Client: How does a nanobody grip a site made largely of hydrophobic strand residues, with charged groups and loops alongside? It has to cover the greasy surface without leaving polar groups buried and unpaired. The target is a PglD N-terminal domain-containing protein from Thauera, possibly just one domain of it.

Target sequence: MRKIMLIGAGAGVSEEAVRAAFARIAPVEWVIIVRDGNPELPLILVAADVSHIGVYDVLVRADGLSLAGKRVRAHAVLR

Starting nanobody: QVQLQESGGGSVQAGGSLTLSCAASGYTFSRTVMGWFRQAPGKENEGVAAILISGGSPTYADSVKGRFTISRDNAKDTVYLRMNSLKPEDTAIYYCASIQILGGGYIAYEYWGQGTQVTVSS

Folding the sequences together gives this model.
């Protein structure tokens, strides 16, 4: 299980849209959208099972995903 | 840095209830997500529930939806996991984790507690 941060989604992004888009890359355990600070710049945290293709391949596929009309950057949470 | 201490684990019969607590200390909050994870013997770690400390709707794994509730008490720097309708497959070590979000989201770290055992007998 790894946690992936997505940055740069459109402000109207929903948990459902994130789950749907990310599920094509890896199984999703949960999604949380962080809107505190600047609600026009939501942060997205995805808990995903990376055992199938590895975290690097998950990040490559997640980077540039279109969410609520904008392309995100993907980063792994450091542990 | 961040210290997390779980408590409230124990043994219970199937159908029973338990409430876990996770007290956080040693760090002044920025944006923080806290969550519960569990590991059964011989299995991989799985996410159970997560909550943004500043507010918003919690999120749950499908396997626990409708049975488990995560909540927070920010005055005590504590999150809780109320577990109802417990099943033998809920038997695991339950870990609290804190995800600290920095640098506008470009840096995030996770910290883990020591774990608390939950055992559900049939």
């Amino acid at each position: 299980m790894r946690k992936i941060m997505l940055i740069g989604a459109g402000a109207g992004v929903s948990e459902e849209a994130v789950r749907a888009a990310f599920a094509r890359i890896a199984p999703v355990e949960w999604v949380i959208i962080v809107r505190d600070g600047n609600p026009e710049l939501p942060l997205i945290l995805v808990a995903a099972d990376v055992s199938h293709i590895g975290v690097y391949d998950v990040l490559v596929r997640a980077d540039g995903l279109s969410l609520a009309g904008k392309r995100v950057r993907a980063h792994a949470v450091l542990r | 840095q961040v210290q997390l201490q779980e408590s409230g684990g124990g043994s219970v019969q199937a159908g029973g209830s338990l409430t876990l607590s996770c007290a956080a200390s040693g760090y002044t909050f920025s944006r923080t997500v806290m969550g519960w994870f569990r590991q059964a013997p011989g299995k991989e770690n799985e996410g159970v529930a997560a909550i943004l400390i500043s507010g918003g709707s919690p999120t749950y794994a499908d396997s626990v939806k409708g049975r488990f509730t995560i909540s927070r008490d920010n005055a005590k720097d504590t999150v809780y996991l109320r577990m109802n309708s417990l099943k033998p497959e809920d038997t695991a070590i339950y870990y609290c984790a804190s995800i600290q979000i920095l640098g506008g989201g470009y840096i995030a770290y996770e910290y883990w507690g020591q774990g608390t055992q939950v055992t559900v007998s049939s």

Consultant: Every structure and outcome here is a computed prediction, with no laboratory measurement behind it. Numbering runs sequentially along each chain, not by an antibody scheme.

Client: What does swapping the binder's leucine 52 to aspartate, in CDR2, do?

Consultant: The variant ranks far lower than the start. Leu52 rests against target Val34, and with aspartate no reliable binding pose emerges. A short, charged side chain probably suits that hydrophobic spot poorly.

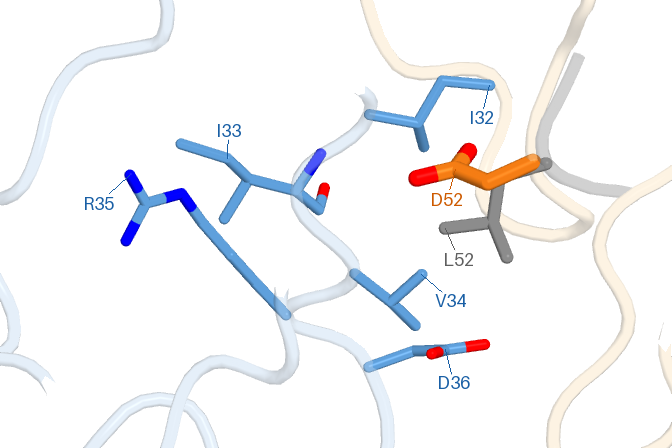
Leucine 52 to aspartate near target Val34, with the old side chain gray, the new one orange and target residues blue. These views use one predicted model apiece and draw its polar contacts as dashes; the text goes by what most predictions agree on, which may be fewer bonds.

Client: And threonine 59 to methionine with isoleucine 99 to leucine?

Consultant: That scores far below the start. Thr59 in CDR2 touches target Trp30 and hydrogen-bonds to the Val31 backbone, while Ile99 in CDR3 meets target Leu45 and Val77. The variant cannot be placed confidently, and either swap could be responsible.

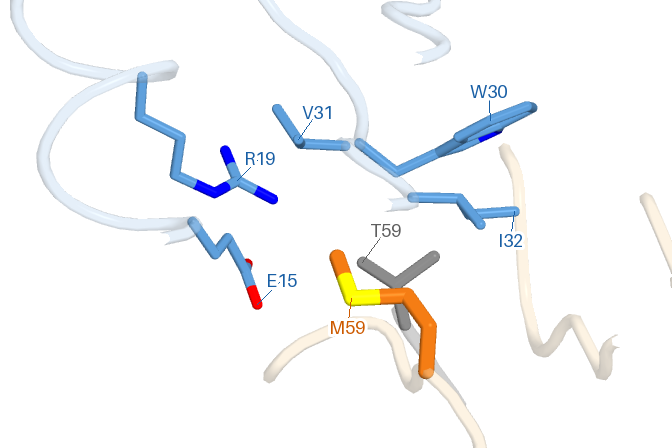
Threonine 59 to methionine near target Trp30 and Val31.

Client: What about threonine 59 to lysine with alanine 108 to tryptophan?

Consultant: It ranks higher and becomes the working design. Lys59 keeps the bond to target Val31 and adds a salt bridge to Glu15. In CDR3, Ala108 touches target Val77 and pairs backbones with Leu78; tryptophan gives up that pairing but covers Met5, Ile7, His75 and Val77. The pose shifts, giving binder Arg31 more backbone bonds and costing binder Glu110 its salt bridge to target Lys3. Both swaps plausibly contribute.

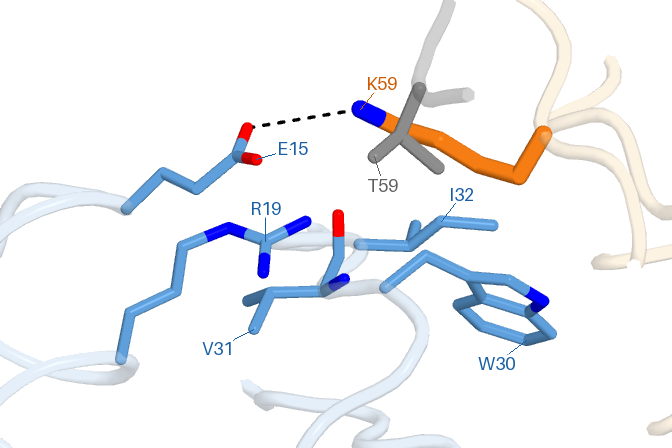
Threonine 59 to lysine near target Glu15, Trp30 and Ile32.

Client: From there, tyrosine 106 to serine with glutamate 110 to tyrosine?

Consultant: This CDR3 pair is expected to reduce affinity sharply. Tyr106 leans on target Ile7, and Glu110 lies against target Val77 and Leu78, bonding to the latter's backbone. No dependable pose remains to show whether lost packing or added bulk is to blame.

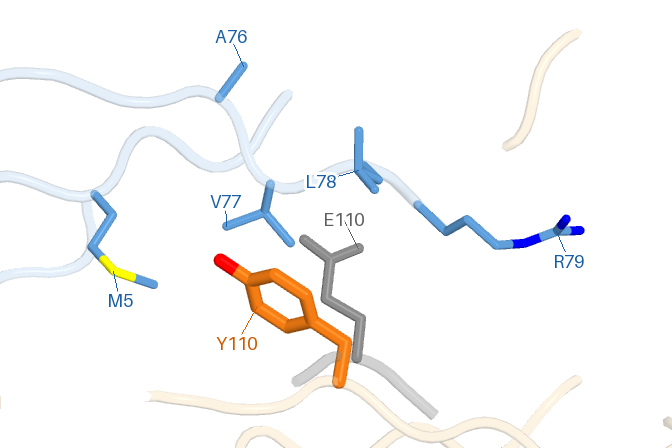
Glutamate 110 to tyrosine near target Val77, Leu78 and Arg79.

Client: How about arginine 31 to glycine with glutamate 110 to serine?

Consultant: It scores far below the working design. Arg31 in CDR1 hydrogen-bonds to the target backbone at Val34, Asp36 and Leu41. Glycine has no side chain to do that, which may explain the uncertain placement, though Glu110 is lost too.

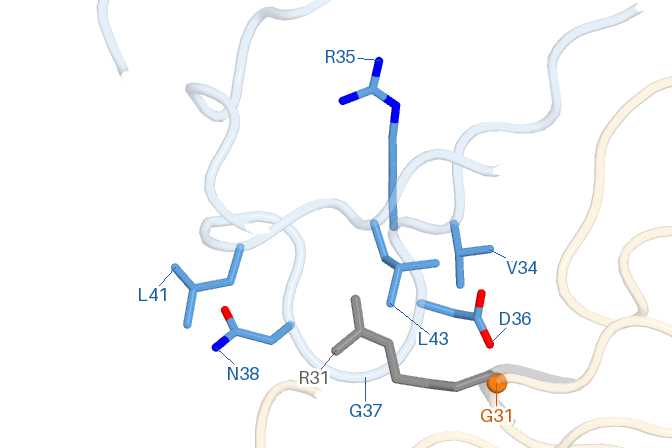
Arginine 31 to glycine, laid onto the earlier pose, near target Val34, Asp36 and Leu41.

Client: Isoleucine 101 to valine, with tryptophan 108 back to alanine?

Consultant: The variant ranks lower. Position 101 in CDR3 trades target Val34 for Met5 and keeps Leu43. Ala108 regains its backbone bond to target Leu78 but misses Ile7 and His75. Two smaller side chains probably cover the hydrophobic surface less fully.

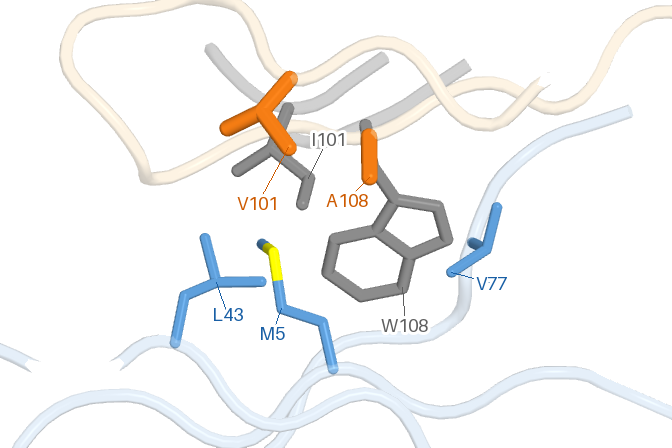
Tryptophan 108 to alanine and isoleucine 101 to valine near target Met5, Leu43 and Val77, with the old binder laid onto the new pose.

Client: What of phenylalanine 29 to tyrosine with lysine 59 to threonine?

Consultant: It ranks far lower, with no trustworthy pose. Phe29 in CDR1 has no steady target contact, so losing the salt bridge to target Glu15 is the likelier cause, although tyrosine could disturb its own loop.

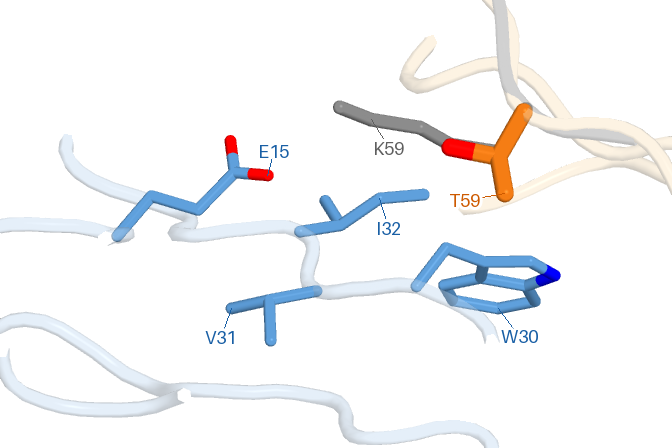
Lysine 59 to threonine, laid onto the earlier pose, near target Glu15 and Trp30.

Client: And valine 33 to phenylalanine with glycine 104 to phenylalanine?

Consultant: These swaps are expected to reduce affinity. Position 33 in CDR1 keeps target Leu45 but trades Ile32 for Leu78, while position 104 in CDR3 still only grazes the target. Binder Arg31 loses some hydrogen bonds, suggesting that the extra bulk unsettles CDR1.

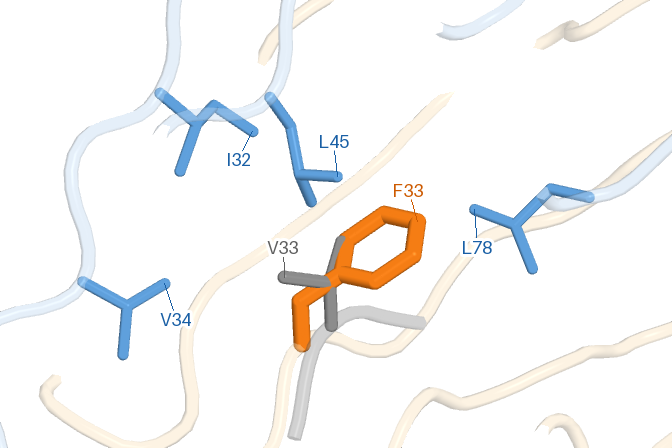
Valine 33 to phenylalanine near target Ile32, Leu45 and Leu78.

Client: Leucine 52 to isoleucine with glutamate 110 to serine?

Consultant: That scores far below the working design. Ile52 adds target Ile32 to the Val34 contact. Ser110 still bonds to the target's Leu78 backbone but no longer packs against Val77 or Leu78, and binder Val33 and Phe37 also lose contacts. Thinner packing may be the cost, but neither swap is isolated.

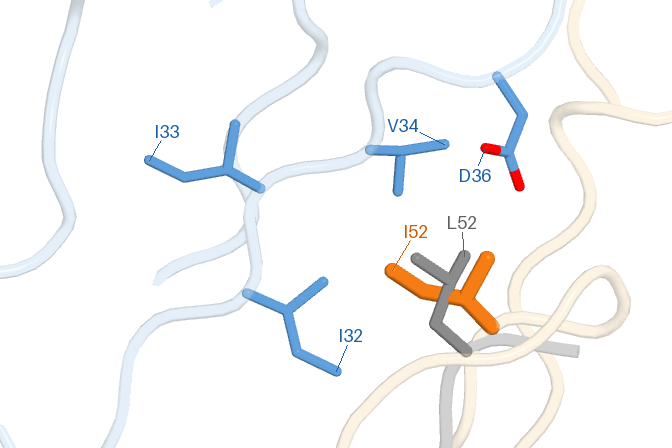
Leucine 52 to isoleucine near target Ile32 and Val34.

Client: What does leucine 52 to arginine do alone?

Consultant: It ranks lower. Arginine keeps target Val34, adds Ile32 and bonds to the Ile33 backbone, while binder Arg31 loses its backbone bond to target Asp36. The new contacts may not repay placing a charge beside hydrophobic residues.

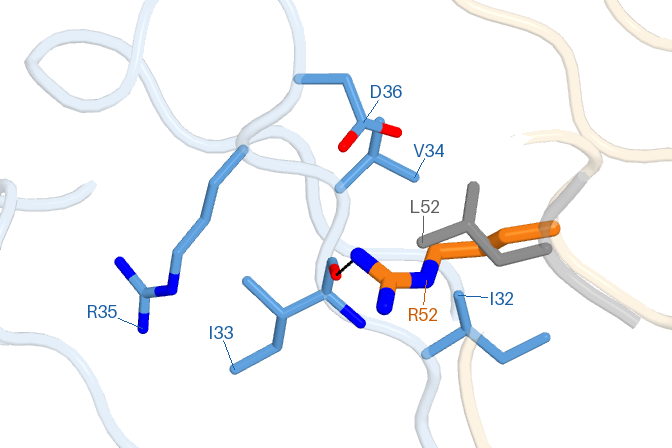
Leucine 52 to arginine near target Ile32, Ile33 and Val34.

Client: How do serine 98 to glycine and tryptophan 108 to tyrosine fare?

Consultant: They score about level with the working design and are not kept. Position 98 in CDR3 just brushes target Leu78 either way. Tyr108 holds target Met5 and Val77 but drops Ile7 and His75, suggesting that those last contacts are dispensable.

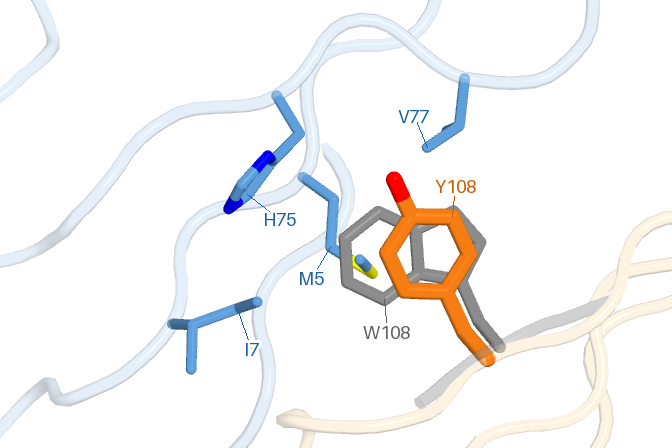
Tryptophan 108 to tyrosine near target Met5, Ile7, His75 and Val77.

Client: And glutamate 110 to aspartate?

Consultant: The swap is expected to reduce affinity greatly, and the pose becomes uncertain. The charge is unchanged, so geometry probably matters: one methylene shorter, aspartate may be unable to lie along target Val77 and Leu78 while bonding to the backbone.

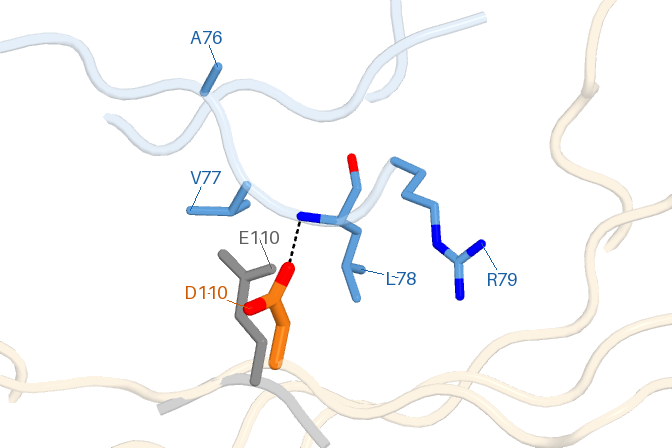
Glutamate 110 to aspartate near target Val77 and Leu78.

Client: Serine 30 to alanine with isoleucine 99 to tyrosine?

Consultant: This variant ranks far lower and has no convincing pose. Ser30 in CDR1 only skims target Asp36, whereas Ile99 nestles against target Met5, Val77 and Leu78. Crowding by the tyrosine ring is plausible, though the pair leaves that unproven.

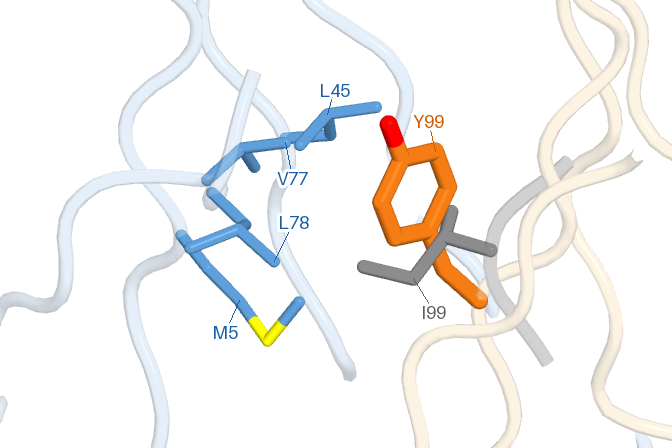
Isoleucine 99 to tyrosine near target Met5, Val77 and Leu78.

Client: What about lysine 59 to tryptophan with tyrosine 106 to methionine?

Consultant: It scores far below the working design. Trp59 keeps only target Ile32, losing Glu15, Trp30 and Val31, and Met106 lets go of target Ile7. Both loops give up contacts, so both swaps may share the blame.

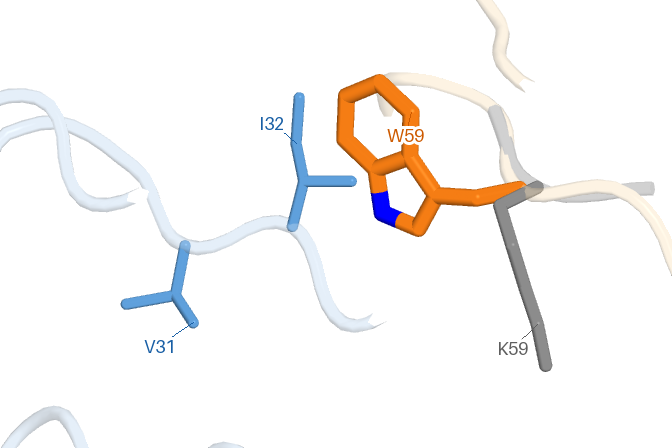
Lysine 59 to tryptophan near target Val31 and Ile32, with the old binder laid onto the new pose.

Client: And lysine 59 to glutamate?

Consultant: It ranks far lower. Packing against target Trp30 and Ile32 survives, but the Val31 bond goes and a negative charge now faces Glu15. Attraction turning into repulsion is the likely explanation.

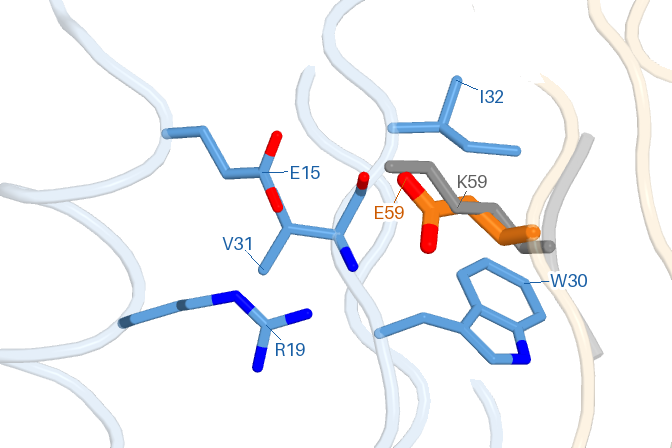
Lysine 59 to glutamate near target Glu15, Trp30 and Ile32.

Client: What does isoleucine 101 to methionine do?

Consultant: It is expected to enhance affinity greatly, and it joins the working design. Ile101 touches target Val34 and Leu43; methionine touches Met5 and Leu43. Binder Arg31 gains target Leu43 and a bond to the Asn38 backbone, while binder Trp108 leaves target Ile7. The flexible, unbranched chain may fit better and let neighboring residues settle.

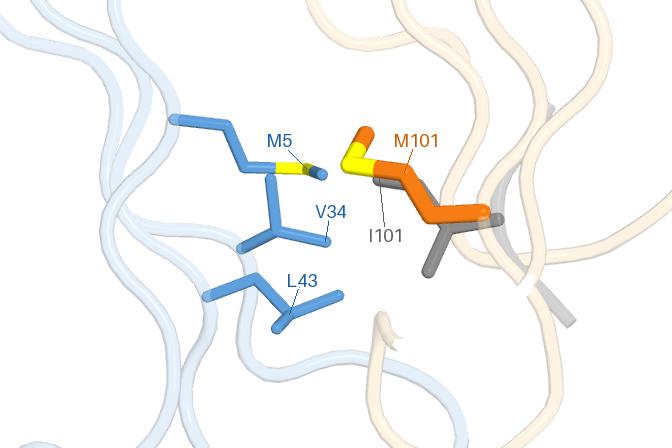
Isoleucine 101 to methionine near target Met5, Val34 and Leu43.

Client: On that design, lysine 59 to threonine?

Consultant: The variant scores far below it and cannot be placed reliably. This single swap isolates the lysine, whose value probably lies in reaching target Glu15 with a positive charge while lying against Trp30 and Ile32.

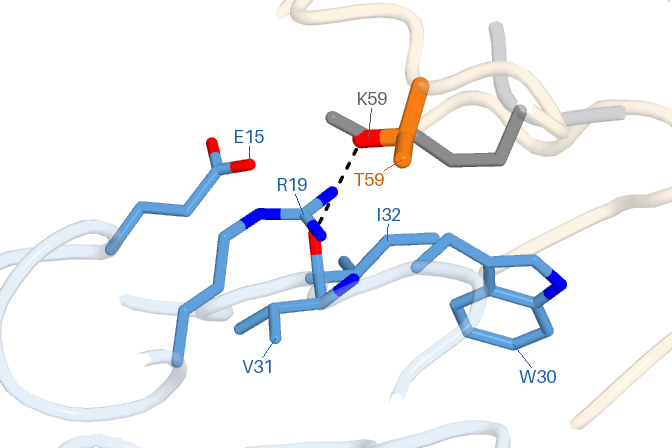
Lysine 59 to threonine near target Glu15, Trp30 and Ile32.

Client: And arginine 31 to valine with isoleucine 99 to methionine?

Consultant: That ranks far lower, with no credible pose. Valine cannot supply arginine's side-chain hydrogen bonds, and methionine may disturb the fit against target Val77 and Leu78. Their effects cannot be separated.

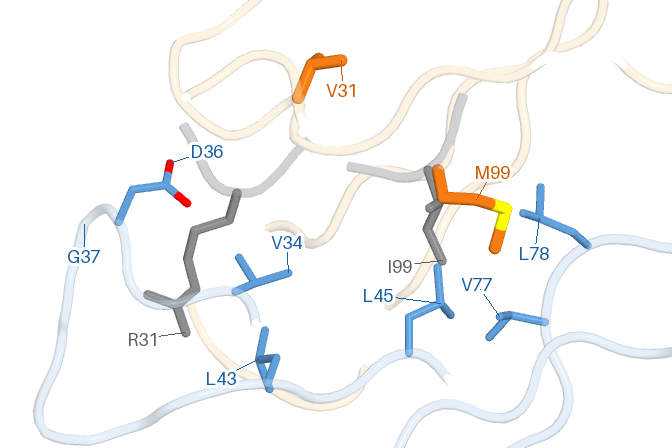
Arginine 31 to valine and isoleucine 99 to methionine, laid onto the earlier pose, near target Asp36, Val77 and Leu78.

Client: Which design is best overall?

Consultant: The one carrying threonine 59 to lysine, isoleucine 101 to methionine and alanine 108 to tryptophan. It ranks far higher than the start, with a confidently predicted interface.

Final sequence: QVQLQESGGGSVQAGGSLTLSCAASGYTFSRTVMGWFRQAPGKENEGVAAILISGGSPKYADSVKGRFTISRDNAKDTVYLRMNSLKPEDTAIYYCASIQMLGGGYIWYEYWGQGTQVTVSS

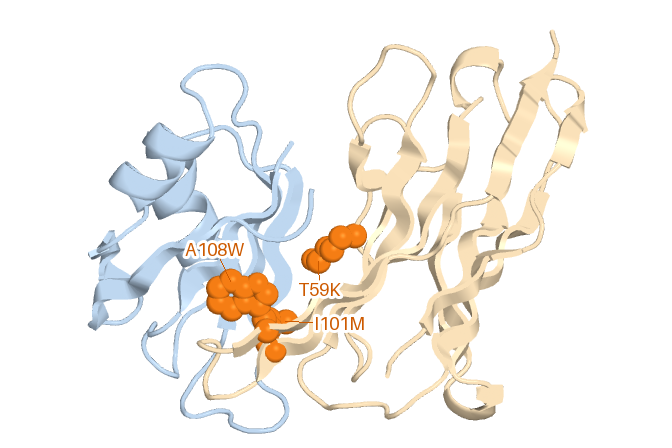
The whole final complex, with the target pale blue, the binder pale orange and side chains differing from the start as orange spheres.

Client: So what does this target want from a binder?

Consultant: The predictions favor fitted hydrophobic packing flanked by long polar side chains. On the binder, that means flexible Met101 against target Met5 and Leu43, and an aromatic ring at 108 over target Met5 and Val77. Lys59 supplies a positive charge for target Glu15, and Glu110 has the reach to pack and bond at target Leu78. Arg31 appears to secure the target loop around Asp36. It seems worth keeping, as do binder Val33, Ile99 and Tyr106, although the evidence for all four comes from paired swaps.

The predictions argue against either charge at binder position 52, a neutral or acidic residue at 59, a shorter side chain at 110, and probably rings at 33 or 99. Similar chemistry alone is a poor guide here, since even conservative swaps can move predicted affinity a long way in either direction.